# A nanobody interface with an enterobacterial acyl carrier protein

This site on an acyl carrier protein from Enterobacterales posed a mixed chemical problem. Flexible, charged side chains surrounded a modest nonpolar patch and exposed loop backbone, so a binder had to combine charge pairing, packing and hydrogen bonding in a small area.

Target sequence: MVTDDIAKQVIDLVTRRSGVYMFRRKKYDTYTEESNIHFDVKLDQDDVEELMEEYFSKFQVKREGFKIETYYPEVTFSWNPFEKQIVDIPDFTIGMLIESAKAGKWLYD

Starting nanobody: QVQLVESGGGLVQAGGSLRLSCAASGFTFDAYNMYWYRQAPGKEREWVAAIIVEIDITEYADSVKGRFTISRDNAKNTVYLQMNSLKPEDTAVYYCYVLIDDDYWGQGTQVTVSA

Folding the sequences together gives this model.
């Protein structure tokens, strides 16, 4: 079966940019389409900016309205201990990168 | 100057077939991914199929898998969409698309599938 597909290429990119897991793992199947780049891959904002610049170029994906701040919003500090801070962060998964690479443009906002 | 010109659309009965063509010029044809999109009345443009040149593969939206085939002829700078087992839901204007320094769209070709 010849399935060197977009999913494998995107997972390979994310794995390479994660760095640490390559020294501890033998292969790229640590991450899946459901893996969240912020919470599962645990890349910080600067790392994701570099990842996404390479991603848009390598897969020829139009950025559209992609903004890193959508997935890495600034968190304000509150001095009031009774104030709840609810941060609704949209999903940011490897699957979203895969689907956008298939379409040639960023599909989410 | 980048140009994309679609042709091959028309009226066909459900279950029928059509082959769309996209003649491309003004860029290095085999260096860029090529895509088909479609837009049904009152809906947003949606992705249909892609040729990904770096790994020489094709990809399809779930709604068309197994029925549509994207292909290219580098000698003619032309991308094709072979559409089989057409359904009324496939009725749309079909667009060819490429991303180079900016996104480029063809003018579209109408496909109408009657019940």
């Amino acid at each position: 079966m010849v399935t060197d597909d977009i999913a494998k290429q995107v997972i390979d990119l994310v794995t390479r940019r994660s760095g640490v897991y390559m020294f501890r793992r033998k292969k790229y199947d640590t991450y899946t389409e459901e893996s969240n780049i912020h919470f599962d891959v645990k890349l910080d904002q600067d790392d994701v900016e570099e990842l996404m610049e390479e991603y848009f170029s390598k897969f020829q994906v139009k950025r559209e309205g992609f903004k890193i701040e959508t997935y890495y919003p600034e968190v304000t500090f509150s001095w009031n201990p009774f104030e709840k801070q609810i941060v609704d962060i949209p999903d940011f998964t490897i699957g979203m990168l895969i689907e956008s690479a298939k379409a040639g443009k960023w599909l989410y906002d | 100057q980048v140009q994309l010109v679609e042709s091959g659309g028309g009226l066909v009965q459900a279950g029928g077939s059509l082959r769309l063509s996209c003649a491309a010029s003004g860029f290095t044809f085999d260096a860029y991914n090529m895509y088909w999109y479609r837009q049904a009345p009152g809906k947003e443009r949606e992705w249909v199929a892609a040729i990904i040149v770096e790994i020489d593969i094709t990809e399809y939206a779930d709604s068309v898998k197994g029925r549509f085939t994207i292909s290219r002829d580098n000698a003619k700078n032309t991308v094709y969409l072979q559409m089989n087992s057409l359904k009324p839901e496939d009725t749309a204007v079909y667009y060819c698309y490429v991303l180079i320094d900016d996104d480029y769209w063809g003018q579209g070709t109408q496909v109408t599938v009657s019940a």

All structures and outcomes described here were model-based predictions, untested by experiment. Residues were numbered sequentially along each chain, without an antibody numbering scheme. Each variant was made from the running best, initially the starting nanobody, and compared with it.

## The lysine rim and neighbouring backbone

Glu59Leu replaced a CDR2 residue of the binder that packed against target Lys102 and formed a salt bridge with it. In this binder, the mutation was predicted to reduce binding sharply. No reliable pose emerged, probably because leucine could supply packing but no countercharge.

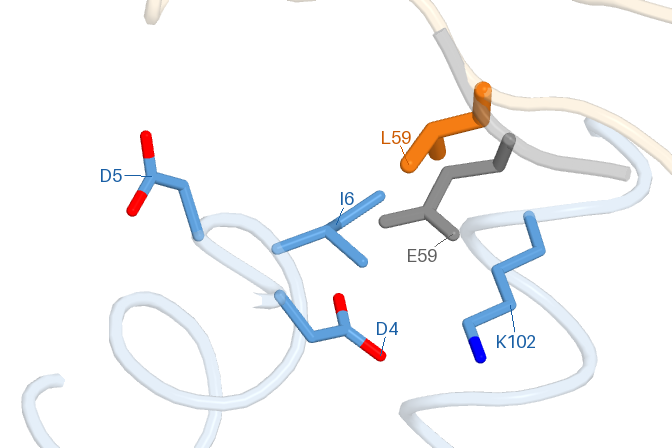
Glu59Leu near target Ile6 and Lys102, with the old side chain gray, the new one orange and target residues blue. In every panel, a dashed line is a polar contact in that particular model; a bond that most other predictions lack is treated as absent in the text.

Glu54Gln/Asp103Arg altered the binder's salt-bridge partners for target Lys58 and Lys62, in CDR2 and CDR3 respectively. With this pair introduced, modelled binding weakened greatly. Neutralizing one acid and reversing the other plausibly left the lysines poorly matched, although the two effects were not separated.

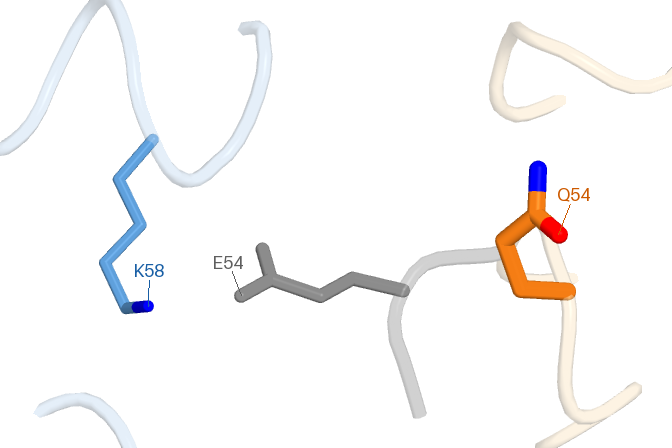
Glu54Gln beside target Lys58, overlaid on the earlier pose.

Asn33Asp/Glu54Ala changed the binder's CDR1 asparagine, which hydrogen-bonded to the backbone of target Phe59 and to Gln60, along with the acid facing Lys58. The combination strongly disfavored predicted binding. Aspartate lacks the amide's hydrogen-bond donor and alanine cannot form a salt bridge; either might have been responsible.

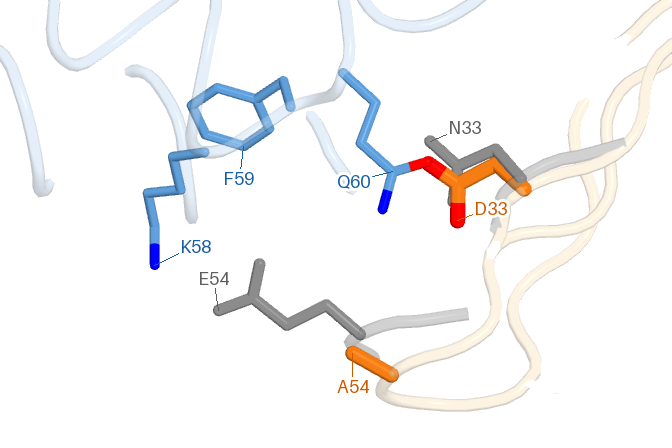
Asn33Asp/Glu54Ala near target Lys58, Phe59 and Gln60, overlaid on the earlier pose.

Asp103Gly removed a binder side chain that packed and paired with target Lys62 but also lay near the like-charged Glu64. Given this mutation, the binder was expected to bind far worse. The attraction apparently outweighed the repulsion, though glycine might also have loosened CDR3.

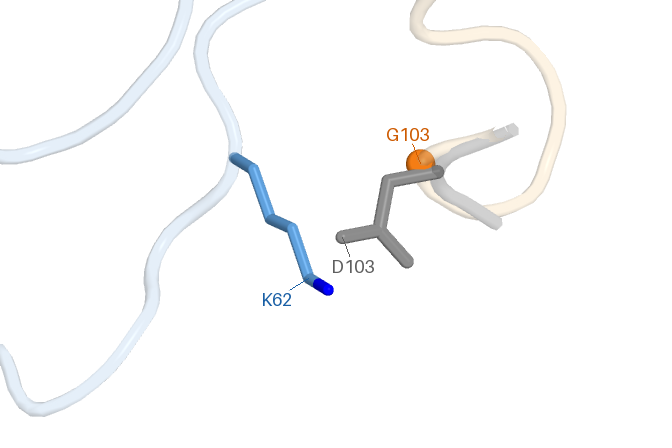
Asp103Gly beside target Lys62.

Tyr35Val/Ile52His changed binder residues resting on target Ala103 and Gly104 (from CDR1) and on Ile6 (from CDR2). The computed result was a large loss relative to the running best. The complex became poorly defined, perhaps because valine was too short or histidine too polar for these surfaces.

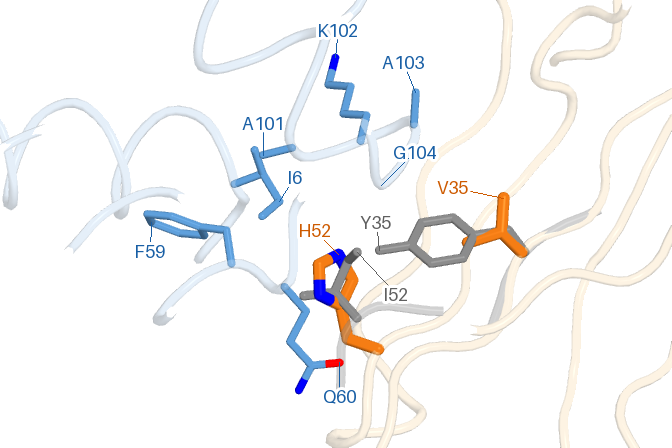
Tyr35Val/Ile52His near target Ile6, Ala103 and Gly104, overlaid on the earlier pose.

Glu54Ala/Asp102Gly removed the binder's salt bridge to target Lys58 and one of its bridges to Lys62. The complex was predicted to form much less readily. The remaining acids seemingly could not compensate, but neither mutation was examined alone.

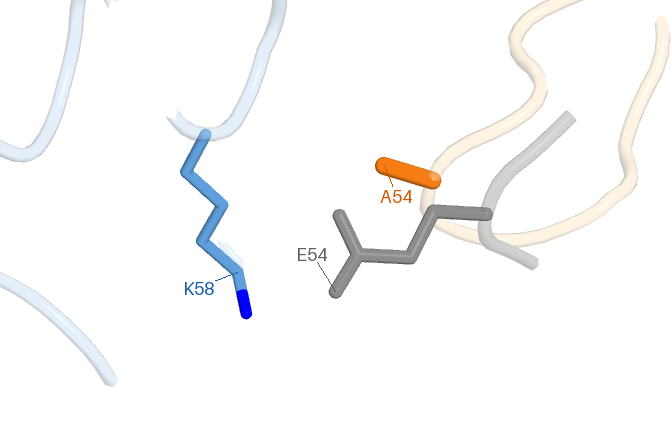
Glu54Ala beside target Lys58.

## The Gly104 loop and the Ile6 patch

Tyr97His shortened a residue at the base of the binder's CDR3 that hydrogen-bonded to the backbone of target Gly104. It greatly reduced predicted binding. No dependable pose was found, possibly because histidine was polar yet too short to make the same bond.

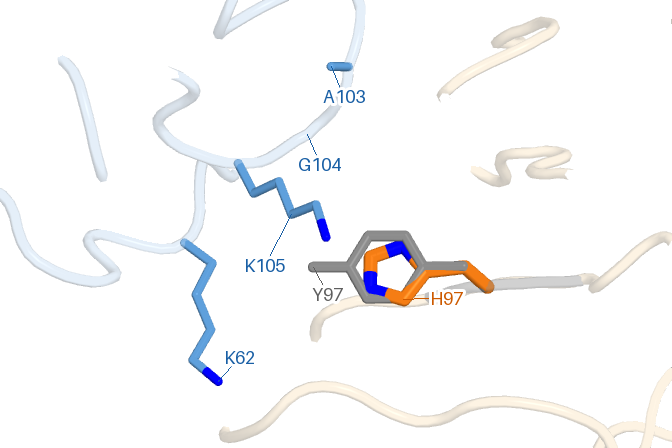
Tyr97His near target Gly104 and Lys105, overlaid on the earlier pose.

Ile52Phe enlarged the binder's CDR2 side chain lying against target Ile6. Once it was introduced, modelled binding improved, and the variant became the running best. Phenylalanine touched both Ile6 and Ala101, while binder Ile55 lost contact with target Gln9. The ring probably covered the nonpolar patch more completely.

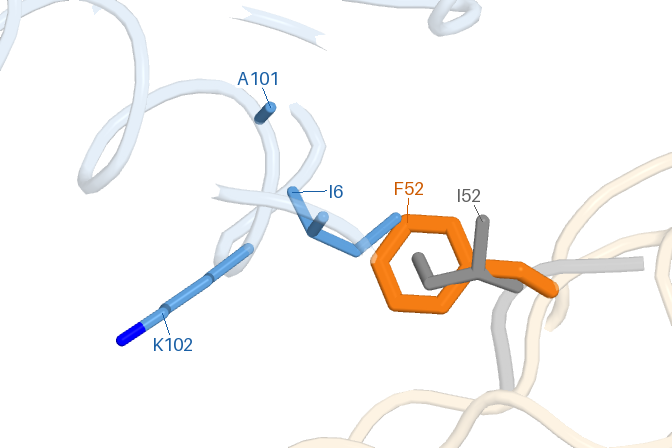
Ile52Phe near target Ile6, Ala101 and Lys102.

Ile57Leu/Tyr97Ile changed a binder CDR2 residue packed on target Asp5 and Ile6, together with the tyrosine, which by now only grazed Lys62 and the Gly104 loop. The pair favored predicted binding and was carried forward. Leu57 additionally reached target Asp4, whereas Ile97 made no stable contact.

The pose also shifted. Binder Asn33 gained packing on target Gln60, and Ile55 on Lys58 and Phe59, while framework Tyr37 lost its contacts with Ala103 and Lys105, and Trp47 its packing on Ala103. The gain could not be assigned to either mutation, but the tyrosine appeared dispensable in this background.

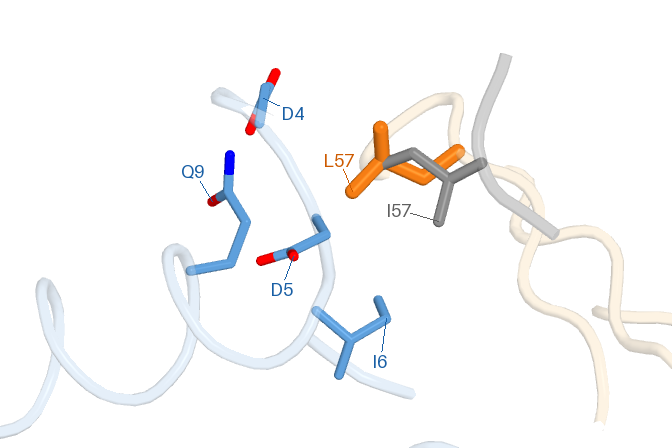
Ile57Leu beside target Asp4, Asp5 and Ile6.

Asn33Ile/Ile100Phe replaced the binder asparagine bonded to target Phe59 and Gln60, and a CDR3 residue that merely brushed Lys62. This binder was expected to bind far worse. Loss of the amide was a plausible cause, although the added ring might also have interfered.

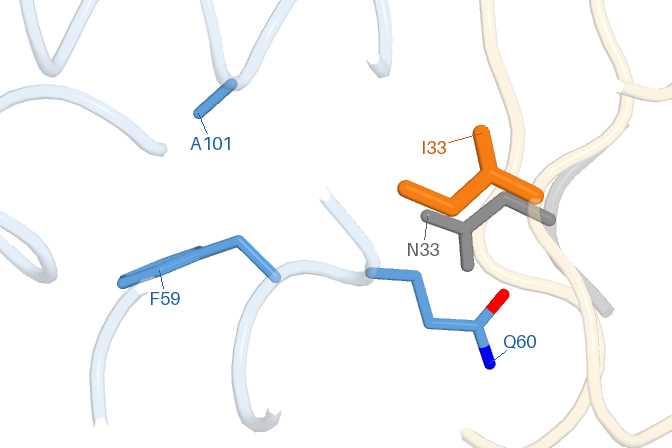
Asn33Ile near target Phe59 and Gln60, overlaid on the earlier pose.

Phe52Leu/Asp103Gly removed the binder's ring from target Ile6 and Ala101, and an acid that now bridged both Lys62 and Lys105. Computed binding showed a large loss against the running best. Asp103Gly had already been damaging alone, so leucine's share remained unknown.

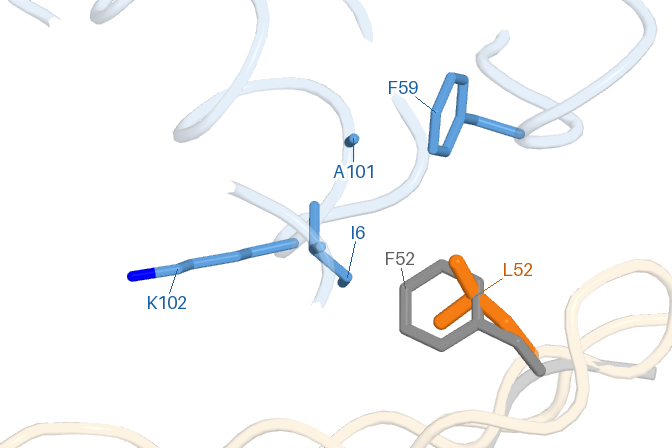
Phe52Leu near target Ile6, Phe59 and Ala101.

Phe52Ile restored the binder's original side chain in place of the ring spanning target Ile6 and Ala101. The modelled complex formed far less readily. Isoleucine had supported a pose in the starting design but no longer did, suggesting that the shifted interface relied more heavily on the ring.

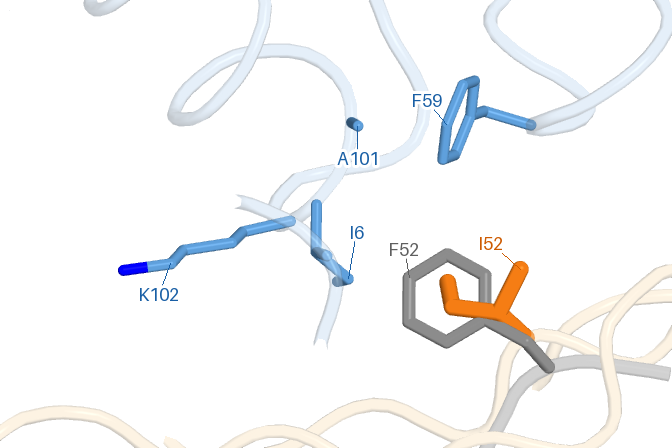
Phe52Ile near target Ile6, Phe59 and Ala101.

## The surface between Gln60 and Gly104

Tyr35Ile exchanged the binder's aromatic cover over target Ala103 and Gly104 for a branched aliphatic group. Predicted binding fell steeply. As with the earlier valine variant, no credible pose remained, implying that hydrophobicity without reach or a flat face was insufficient.

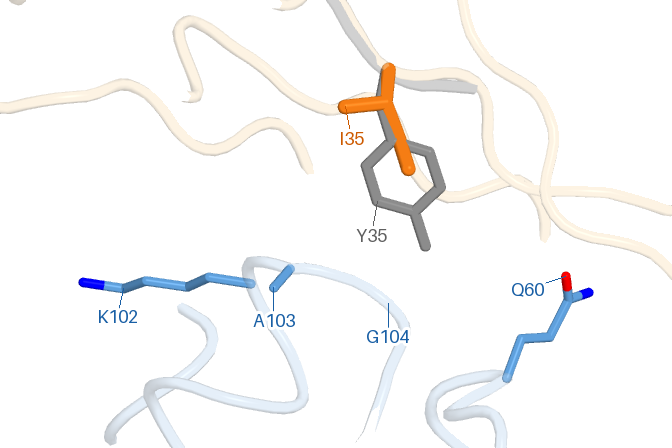
Tyr35Ile near target Ala103 and Gly104, overlaid on the earlier pose.

Leu99Tyr/Asp103Tyr altered a binder CDR3 leucine packed on target Lys62 and Gly104, and the acid bridging Lys62 and Lys105. With both rings introduced, computed binding weakened greatly. Lost charge pairing, crowding or both might have accounted for this.

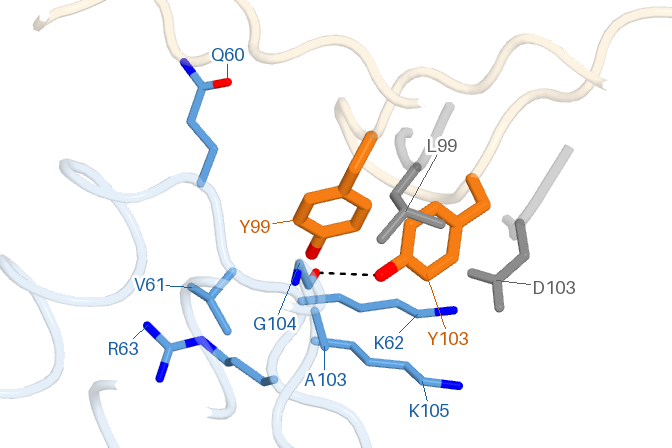
Leu99Tyr/Asp103Tyr near target Lys62, Gly104 and Lys105.

Tyr35Trp/Leu99Met changed the binder residues lying on target Ala103 and Gly104, and on Lys62 and Gly104, respectively. The pair favored modelled binding and became the running best. Trp35 kept the tyrosine's contacts, reached Gln60 and hydrogen-bonded to the backbone of Lys102; Met99 retained the leucine's contacts.

Binder Tyr37 and Trp47 recovered their lost interactions. Ile55 left target Lys58, and Asp103 lost both its bridge to Lys105 and its proximity to Glu64. The larger ring and flexible methionine might together have seated the binder more closely.

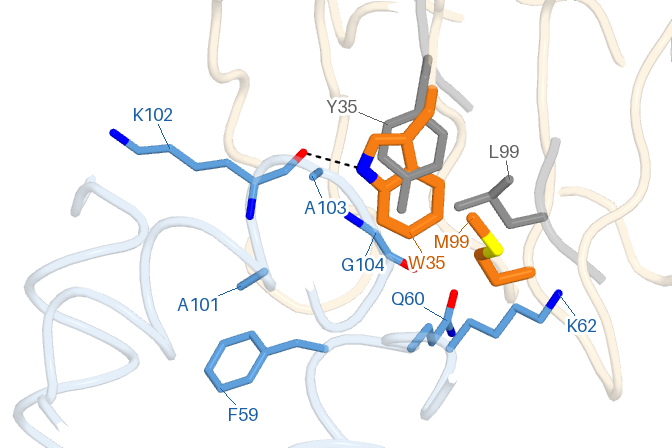
Tyr35Trp/Leu99Met near target Gln60, Lys62, Lys102, Ala103 and Gly104.

Asn33Arg put a long cation where the binder's amide bonded to the backbone of target Phe59 and lay against Gln60. The variant was expected to bind much worse. Like the aspartate and isoleucine variants, it had no well-defined pose, suggesting a need for a compact, neutral hydrogen-bonding group.

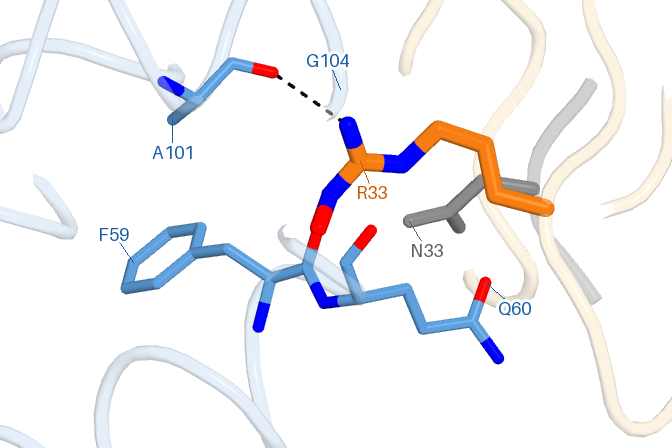
Asn33Arg near target Phe59 and Gln60.

Tyr32Arg changed the neighbouring CDR1 residue of the binder, which made only glancing contact with target Gln60. The predicted result was a gain over the running best, and the mutation was retained. Arginine touched Gln60 just as lightly, so the contacts did not explain the improvement.

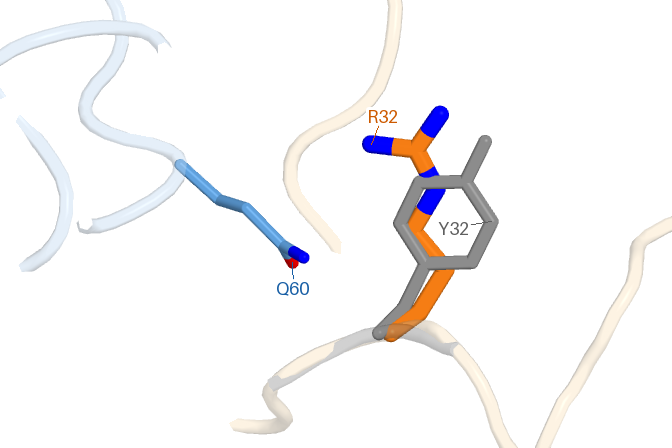
Tyr32Arg beside target Gln60.

Asn33Arg/Trp35Tyr replaced the binder amide bonded to target Phe59 and the indole spanning Gln60 and residues 102 to 104. The complex was computed to form much less readily. Since Asn33Arg alone had caused a large loss, this revealed little about the return to tyrosine.

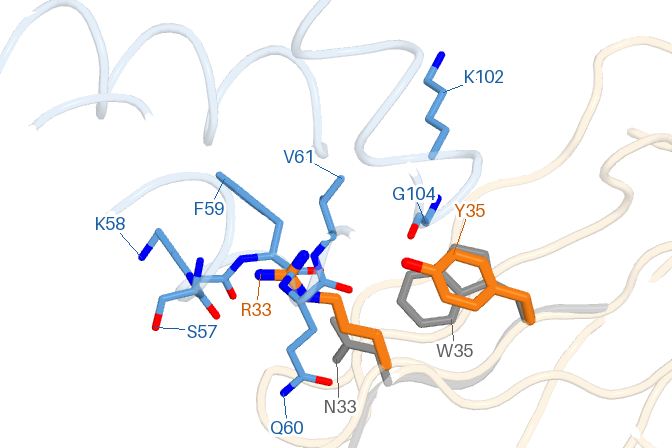
Asn33Arg/Trp35Tyr near target Phe59, Gln60, Lys102 and Gly104, overlaid on the earlier pose.

Met99Leu reverted the binder's CDR3 methionine, by then packed only on target Gly104. It reduced predicted binding. Leucine kept that contact, but binder Trp35 lost its packing on target Gln60, and binder Asp103 again approached Glu64. Unbranched methionine probably accommodated its neighbours better.

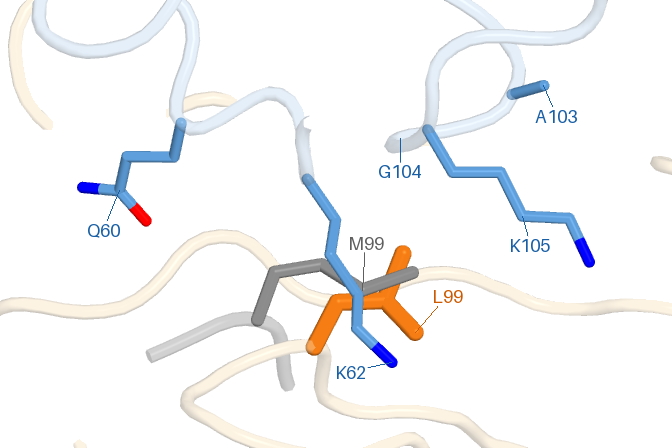
Met99Leu near target Gln60, Lys62 and Gly104.

## The interface as a whole

The best design carried Tyr32Arg/Tyr35Trp/Ile52Phe/Ile57Leu/Tyr97Ile/Leu99Met. It was predicted to bind far better than the starting nanobody, with a confidently modelled interface.

Its sequence: QVQLVESGGGLVQAGGSLRLSCAASGFTFDARNMWWYRQAPGKEREWVAAIFVEIDLTEYADSVKGRFTISRDNAKNTVYLQMNSLKPEDTAVYYCIVMIDDDYWGQGTQVTVSA

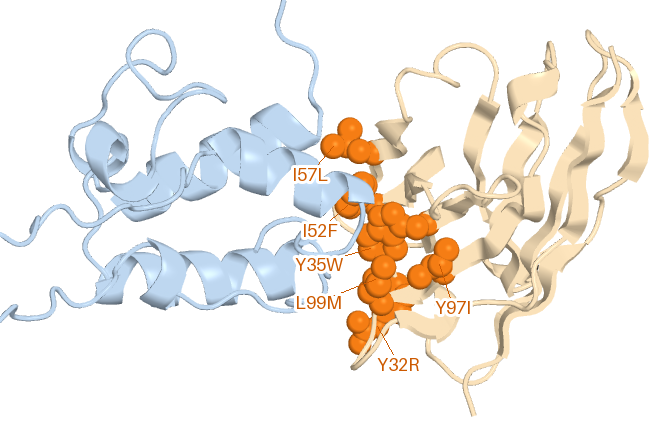
The final complex, with the target pale blue, the binder pale orange and side chains differing from the start as orange spheres.

The predictions favored large aromatics at two binder positions: phenylalanine at 52, across target Ile6 and Ala101, and tryptophan at 35, over Ala103 and Gly104. Methionine was preferred to leucine at 99. Binder Asn33 and the framework residues Tyr37 and Trp47 bonded to target backbone, while Ile55 and Leu57 extended the packing, though Tyr37, Trp47 and Ile55 were never varied. Arginine was favored at 32 for reasons that remained unclear.

Acids were also favored. Binder Asp102 and Asp103 paired with target Lys62, and Glu59 ended up packed on target Lys102 and hydrogen-bonded to the Ile6 backbone. Evidence for Asp102, and for Glu54, which made no salt bridge in the best design, came only from double mutations. The models argued against removing the acids at 59 and 103, replacing Asn33, or putting smaller branched side chains at 35 or 52.